Student: The target is a phage head-tail connector protein from Mycoplasma, possibly just one domain of it, and the binder is a nanobody.

Target sequence: MEYGILQPLPPNILGEWLETLKTRLAISGNYQDEILVEYIAIAHRNIWTQYYNLELDEHNIVPAENEWAYDFVTKQGTLHLAALYFSNPTETTETKNTIVDQRMLYKILGNRVFYG

Starting nanobody: QVQLVESGGGLVQTGGSLRLSCAASGRTDSIKIIGWFRQAPGKEREFVSSIFWSASYGFYANSVKGRFTISRDNAKNTVYLQMNSLKAEDTAVYYCAAALSYGGDLESPDDVDYWGQGTQVTVSS

Structure prediction before any mutation:
């Protein structure tokens, strides 16, 4: 169970981020909540591994006690990436939108690097 | 108005399994999070597990991680708690709990808007 499975976001954080994401995407109602919650969780992990350079080990755990775990910057980066996943489910890395979105993510996240 | 009815409690030996059910009725469209608390004799109610009403994303107290699994059946407005590898310290009255907001992480009884009546789980050696 623990290996290869993201540590769940706390319910109040995930719920708040879900509602924020739905507002950004102009989604009403809750029938897409299943996929949106999944994209938020995946995006949060990818912010840590691909932008903060967290090296995953056999535990595959984002450091929940770190000051960046749920802060405003991580929230904005996570929701930007989750919105990308929702809007481009078959996106390739070579599209023009991918290049623009990477630049926006670096502007949001700055030069954060996690050293353990 | 939301009503919660628990079932599935009983007597089971250490190492055994039990599955609790919580059927929700009434204004169930207002529920955001639903889950389980428990209260052992002489102790306060403590969080066990919860799940989003609209998504299959579950949360667990550290004492039950890996042993308990929460799930939901949207067609029946029912939430389940599968309890495996039961221990004597799991003996308690288990309460279904629902919250109408995501505020507070449902780790405190004060975050709960609706309670069920409870179902007894007894684990004997």
């Amino acid at each position: 169970m623990e290996y290869g499975i993201l540590q769940p976001l706390p319910p109040n954080i995930l719920g708040e981020w879900l509602e924020t994401l739905k507002t950004r995407l102009a989604i009403s109602g809750n029938y897409q909540d299943e996929i949106l919650v999944e994209y938020i969780a995946i995006a949060h992990r990818n912010i840590w591994t691909q932008y903060y350079n967290l090296e995953l080990d056999e535990h595959n755990i984002v450091p929940a006690e770190n000051e960046w775990a749920y802060d405003f910057v991580t929230k904005q980066g996570t929701l930007h990436l989750a919105a990308l996943y929702f809007s481009n489910p078959t996106e390739t890395t070579e599209t023009k939108n991918t290049i623009v979105d990477q630049r926006m993510l670096y502007k949001i996240l700055g030069n954060r690097v996690f050293y353990g | 108005q939301v009503q919660l009815v628990e079932s599935g409690g009983g007597l089971v030996q250490t190492g055994g399994s039990l599955r609790l059910s919580c059927a929700a009725s009434g204004r169930t469209d207002s529920i955001k999070i639903i889950g389980w608390f428990r209260q052992a004799p002489g102790k306060e109610r403590e969080f066990v597990s919860s799940i989003f009403w609209s998504a299959s994303y579950g949360f667990y107290a550290n004492s039950v991680k890996g042993r308990f699994t929460i799930s939901r059946d949207n067609a029946k407005n029912t939430v389940y708690l599968q309890m495996n590898s039961l221990k004597a310290e799991d003996t308690a009255v288990y309460y279904c709990a629902a919250a109408l907001s995501y505020g507070g992480d449902l780790e405190s009884p004060d975050d709960v808007d609706y309670w069920g009546q409870g179902t007894q789980v007894t684990v004997s050696s």

Where do they meet?

Tutor: On the target's helical residues P11, N12, L14, G15, E16, L18, E19, D33, E34 and V37, and loop residues L9, P10 and N30. All structures and outcomes here are computed, not measured, with each mutation judged from its predicted interface. Numbering runs sequentially along each chain, not by an antibody scheme.

The nanobody's CDR2 supplies most starting contacts. Its F52 lies against the target's P11, L14, G15 and V37, while its S54 and the backbone of S56 hydrogen-bond to the target's D33 and E34, respectively. Framework R72 forms a salt bridge with E34, and Y102 in CDR3 rests on the target's G15 and E19.

Student: Taking that design as the reference, what do L100K and D105S in CDR3 do?

Tutor: Predicted binding is stronger, and this becomes the reference. The binder's D105 only grazes the target's P11 and N12, whereas serine nestles against P11 and hydrogen-bonds to N12, including its backbone. Position 100 makes no lasting contact either way. Serine is the likelier cause, though this trial cannot separate them.

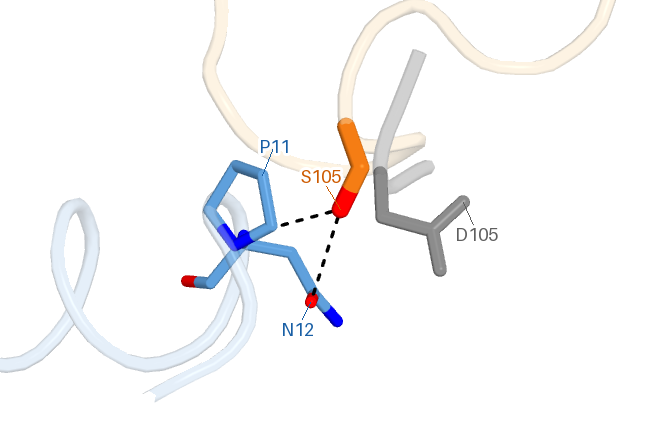
D105S beside the target's P11 and N12, with the old side chain gray, the new one orange and target residues blue. In every panel, a dashed line is a polar contact in that particular model; the discussion ignores those that don't recur across predictions.

Student: What about G103P with S105D?

Tutor: The modelled interface deteriorates. Aspartate loses serine's contacts with the target's P11 and N12, although the binder's L106 now reaches P11. Proline at 103 only brushes the target, but may also constrain the loop.

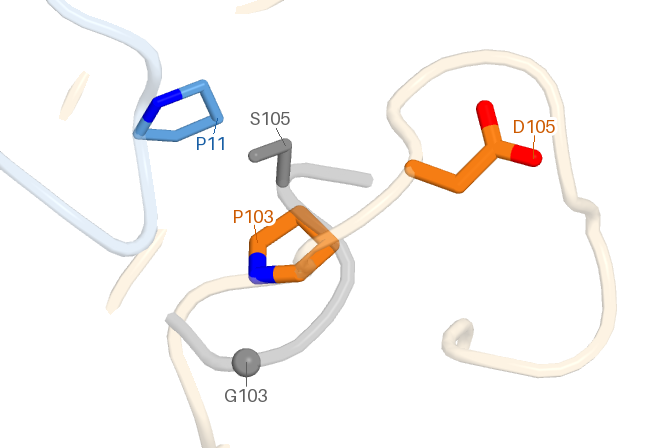
S105D and G103P near the target's P11, with the old binder laid onto the new pose.

Student: And Y57V, in CDR2?

Tutor: This variant is expected to be a stronger binder and becomes the reference. Valine touches the target's L14 and V37, just as tyrosine does in the design it replaces. The contacts don't explain the gain, but a compact hydrophobic group evidently suffices here.

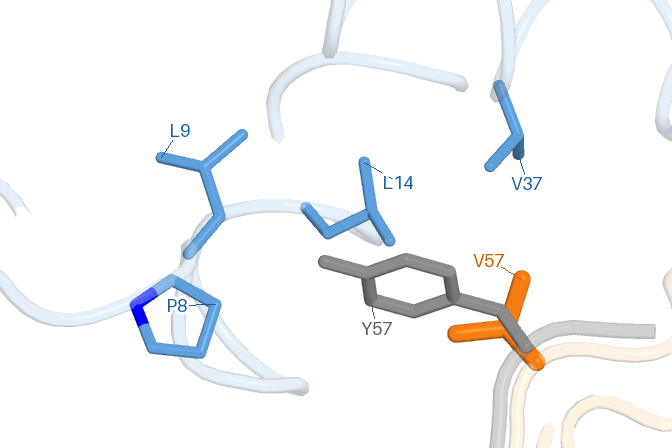
Y57V with the target's P8, L9, L14 and V37.

Student: How does A55V fare nearby?

Tutor: It is computed to be strongly unfavorable. Like alanine, valine lies against the target's D33, E34 and V37. However, the binder's S56 loses its backbone hydrogen bond to E34, and V57 loses L14 and V37. The extra bulk probably pushes this stretch of CDR2 away.

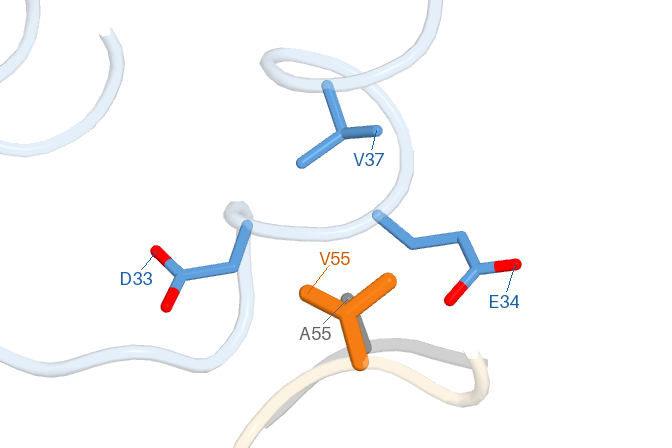
A55V with the target's D33, E34 and V37.

Student: What happens with S105Q?

Tutor: Predicted binding is much weaker, and the nanobody has no reliable placement. Glutamine can form hydrogen bonds too, so its length may be the problem in the spot serine occupies beside the target's P11 and N12.

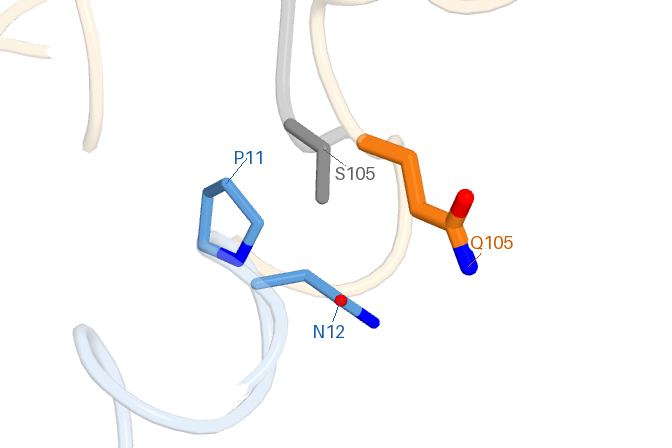
S105Q with the target's P11 and N12.

Student: How about F52W and S56N together?

Tutor: The modelled interface deteriorates sharply, leaving no trustworthy pose. In the reference, F52 covers the target's P11, L14 and G15, and the backbone of S56 bonds to E34. Tryptophan may be too large for that shallow surface, but asparagine could also be responsible.

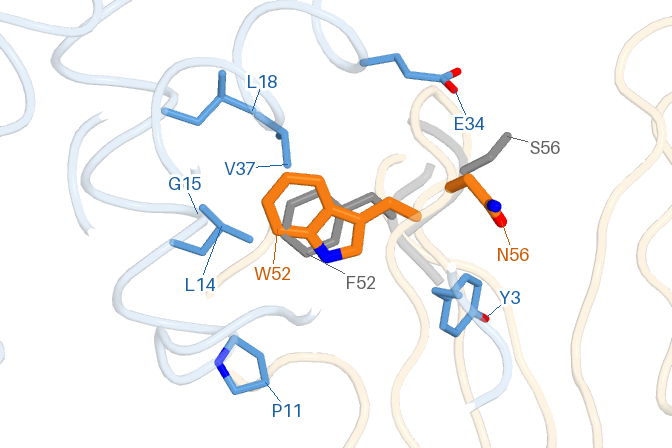
F52W and S56N with target residues including P11, L14, G15 and E34.

Student: What does I33E do in CDR1?

Tutor: It is computed to be unfavorable. Both side chains merely skim the target's P11, yet the binder's S105 loses its hold on P11 and N12. Isoleucine may help position CDR3 in a way that charged glutamate cannot.

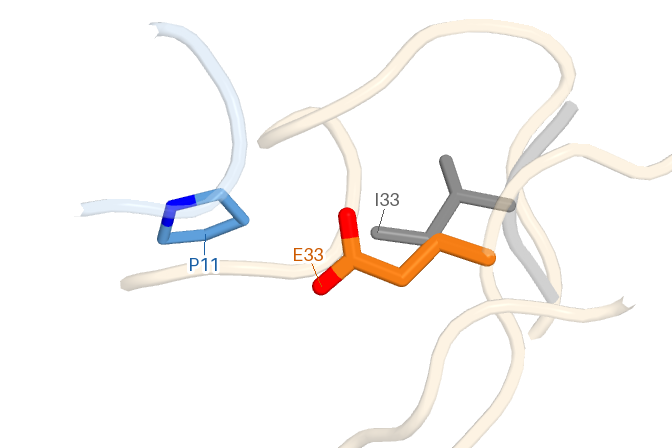
I33E near the target's P11.

Student: And A55R with G103Q?

Tutor: That variant is expected to be a far weaker binder, with no dependable pose. Arginine might seem suited to the target's acidic D33 and E34, but alanine already sits close against them and V37. Crowding would fit the valine result, although glutamine at 103, where glycine grazes N12, may contribute.

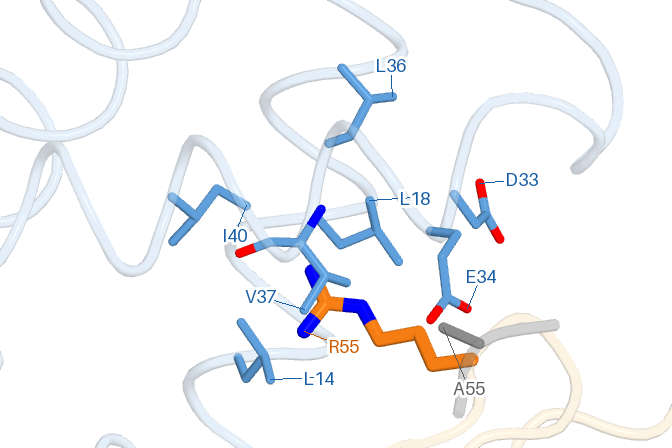
A55R laid onto the earlier design's pose, with target residues including D33, E34 and V37.

Student: What about K100P?

Tutor: Predicted binding is essentially unchanged, so the reference keeps lysine. Neither residue steadily touches the target, which fits a tolerant position.

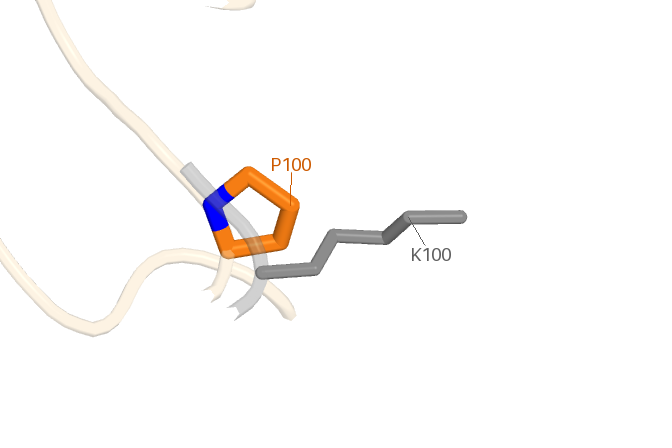
K100P, with no target residue close enough to be drawn.

Student: How do Y102F and S105N fare?

Tutor: The modelled interface deteriorates. Phenylalanine keeps tyrosine's contacts with the target's G15 and E19, and asparagine retains the contact with P11 and the hydrogen bonds to N12. The missing hydroxyl at 102 or added bulk at 105 might matter, but the contacts offer no clear explanation.

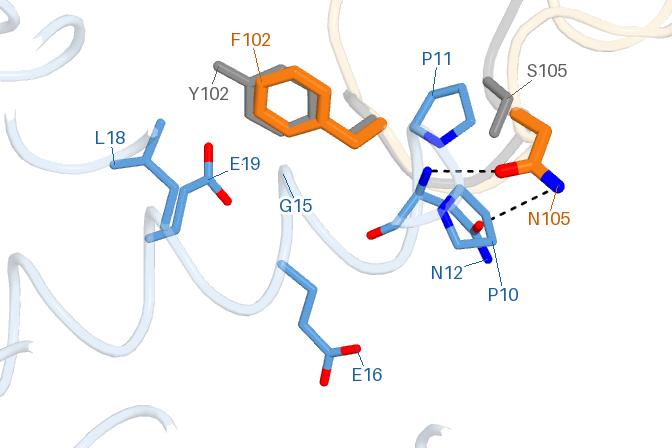
Y102F and S105N with target residues including P11, N12, G15 and E19.

Student: What comes of F59G with S105K?

Tutor: Predicted binding is far weaker, and the pose becomes uncertain. Glycine removes a CDR2 ring that rests on the target's P11, while lysine puts a long, charged chain where serine meets P11 and N12. Either could be costly.

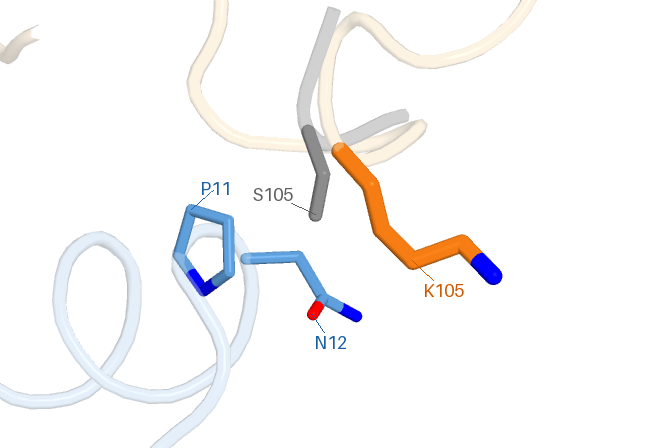
S105K laid onto the earlier design's pose, beside the target's P11 and N12.

Student: And I33L with S105V?

Tutor: The pair is computed to be highly unfavorable. Valine still touches the target's P11, but lacks serine's hydroxyl and loses the hydrogen bonds to N12. Leucine gives up isoleucine's faint contact with P11. Their shares of the loss are unclear.

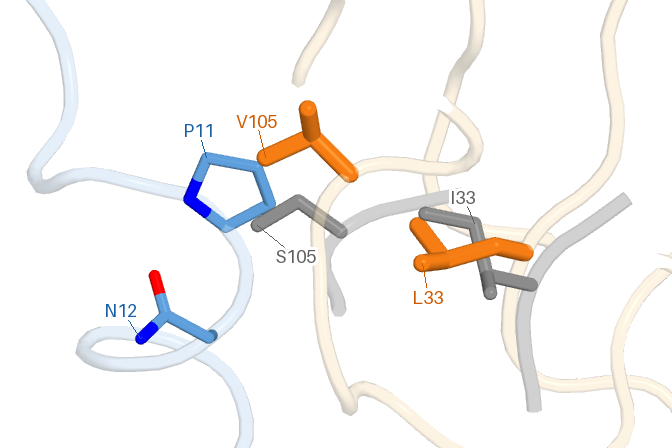
S105V and I33L with the target's P11 and N12.

Student: What about F52H and V57L?

Tutor: This is expected to be a much weaker binder, and it has no convincing placement. Histidine brings a smaller, more polar ring to the target's P11, L14 and G15, plausibly a poor match. Leucine enlarges the group facing L14 and V37, but the still larger tyrosine holds a pose there, so I suspect histidine more.

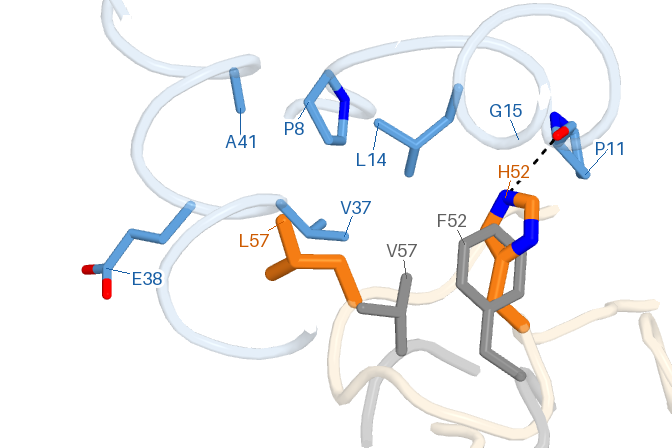
F52H and V57L with target residues including P11, L14, G15 and V37.

Student: What do G103I and S105G do?

Tutor: The modelled interface improves, making this the reference. Glycine gives up serine's hydrogen bonds and only skims the target's P11 and N12, while isoleucine at 103 just brushes N12. The pose shifts, and the binder's E107 now lies against P11. Removing the side chain at 105 may permit that rearrangement, though neither mutation is tested alone. Those hydrogen bonds are evidently dispensable in this pose.

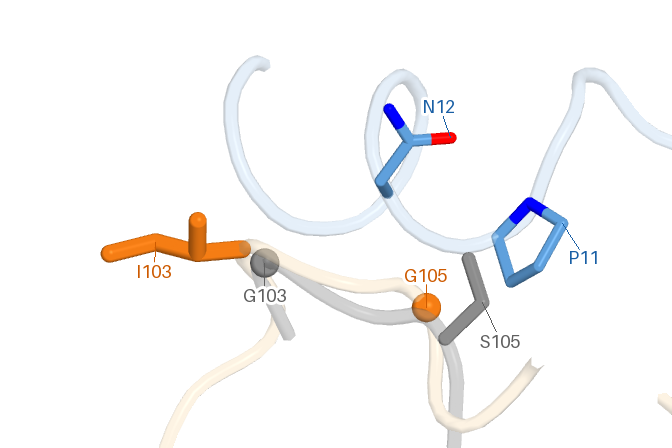
S105G and G103I with the target's P11 and N12.

Student: And F59Y with P109V?

Tutor: Predicted binding stays about the same, so neither is carried forward. Tyrosine keeps the contact with the target's P11, adds P10 and hydrogen-bonds to the backbone of L9. Position 109 in CDR3 has no stable contact before or after. Extra contacts need not bring a predicted gain.

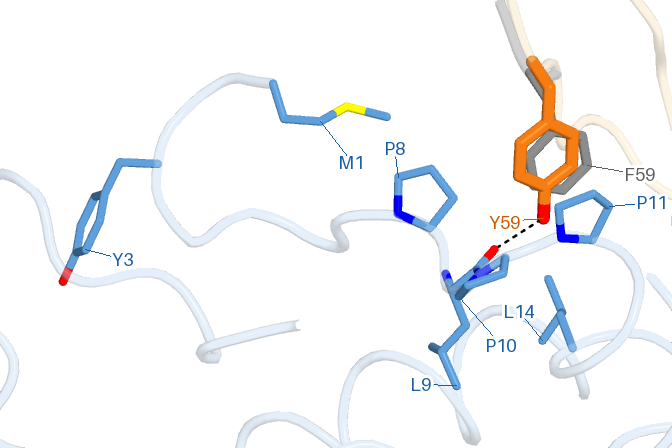
F59Y with target residues including L9, P10 and P11.

Student: Which design is best overall?

Tutor: The one carrying Y57V, L100K, G103I and D105G. It is expected to be a much stronger binder than the starting design, though its modelled interface is only moderately confident.

Final nanobody: QVQLVESGGGLVQTGGSLRLSCAASGRTDSIKIIGWFRQAPGKEREFVSSIFWSASVGFYANSVKGRFTISRDNAKNTVYLQMNSLKAEDTAVYYCAAAKSYIGGLESPDDVDYWGQGTQVTVSS

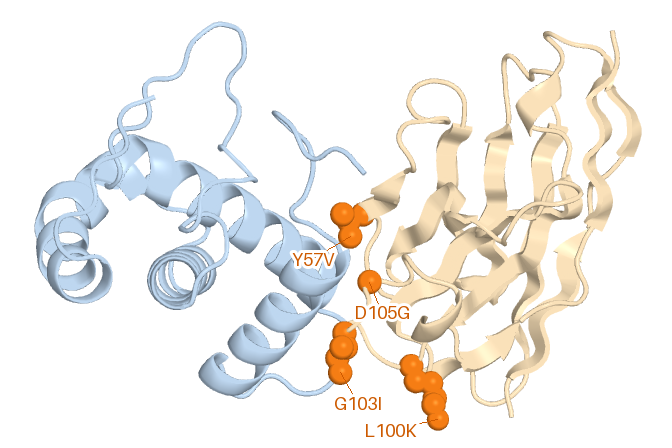
The final complex, with the target pale blue, the binder pale orange and side chains that differ from the start as orange spheres.

Student: So what does this target want from a binder?

Tutor: The predictions favor nonpolar cover for the target's P11, L14, G15 and V37, supplied by the binder's F52, a compact V57 and an aromatic ring at 59. Beside these, they favor a small residue at 55, apparently letting the backbone of S56 reach the target's E34.

Polar partners meet the target's acidic residues: S54 with D33, R72 with E34, and K32 with E19. None of these is tested by mutation. In CDR3, Y102 covers G15 and E19, and E107 rests on P11.

At 105, the predictions favor serine or, alongside I103, glycine. They argue against larger residues at 105 or 55 and glutamate at 33. Replacing F52 or removing the ring at 59 also looks risky, though that evidence comes only from paired mutations.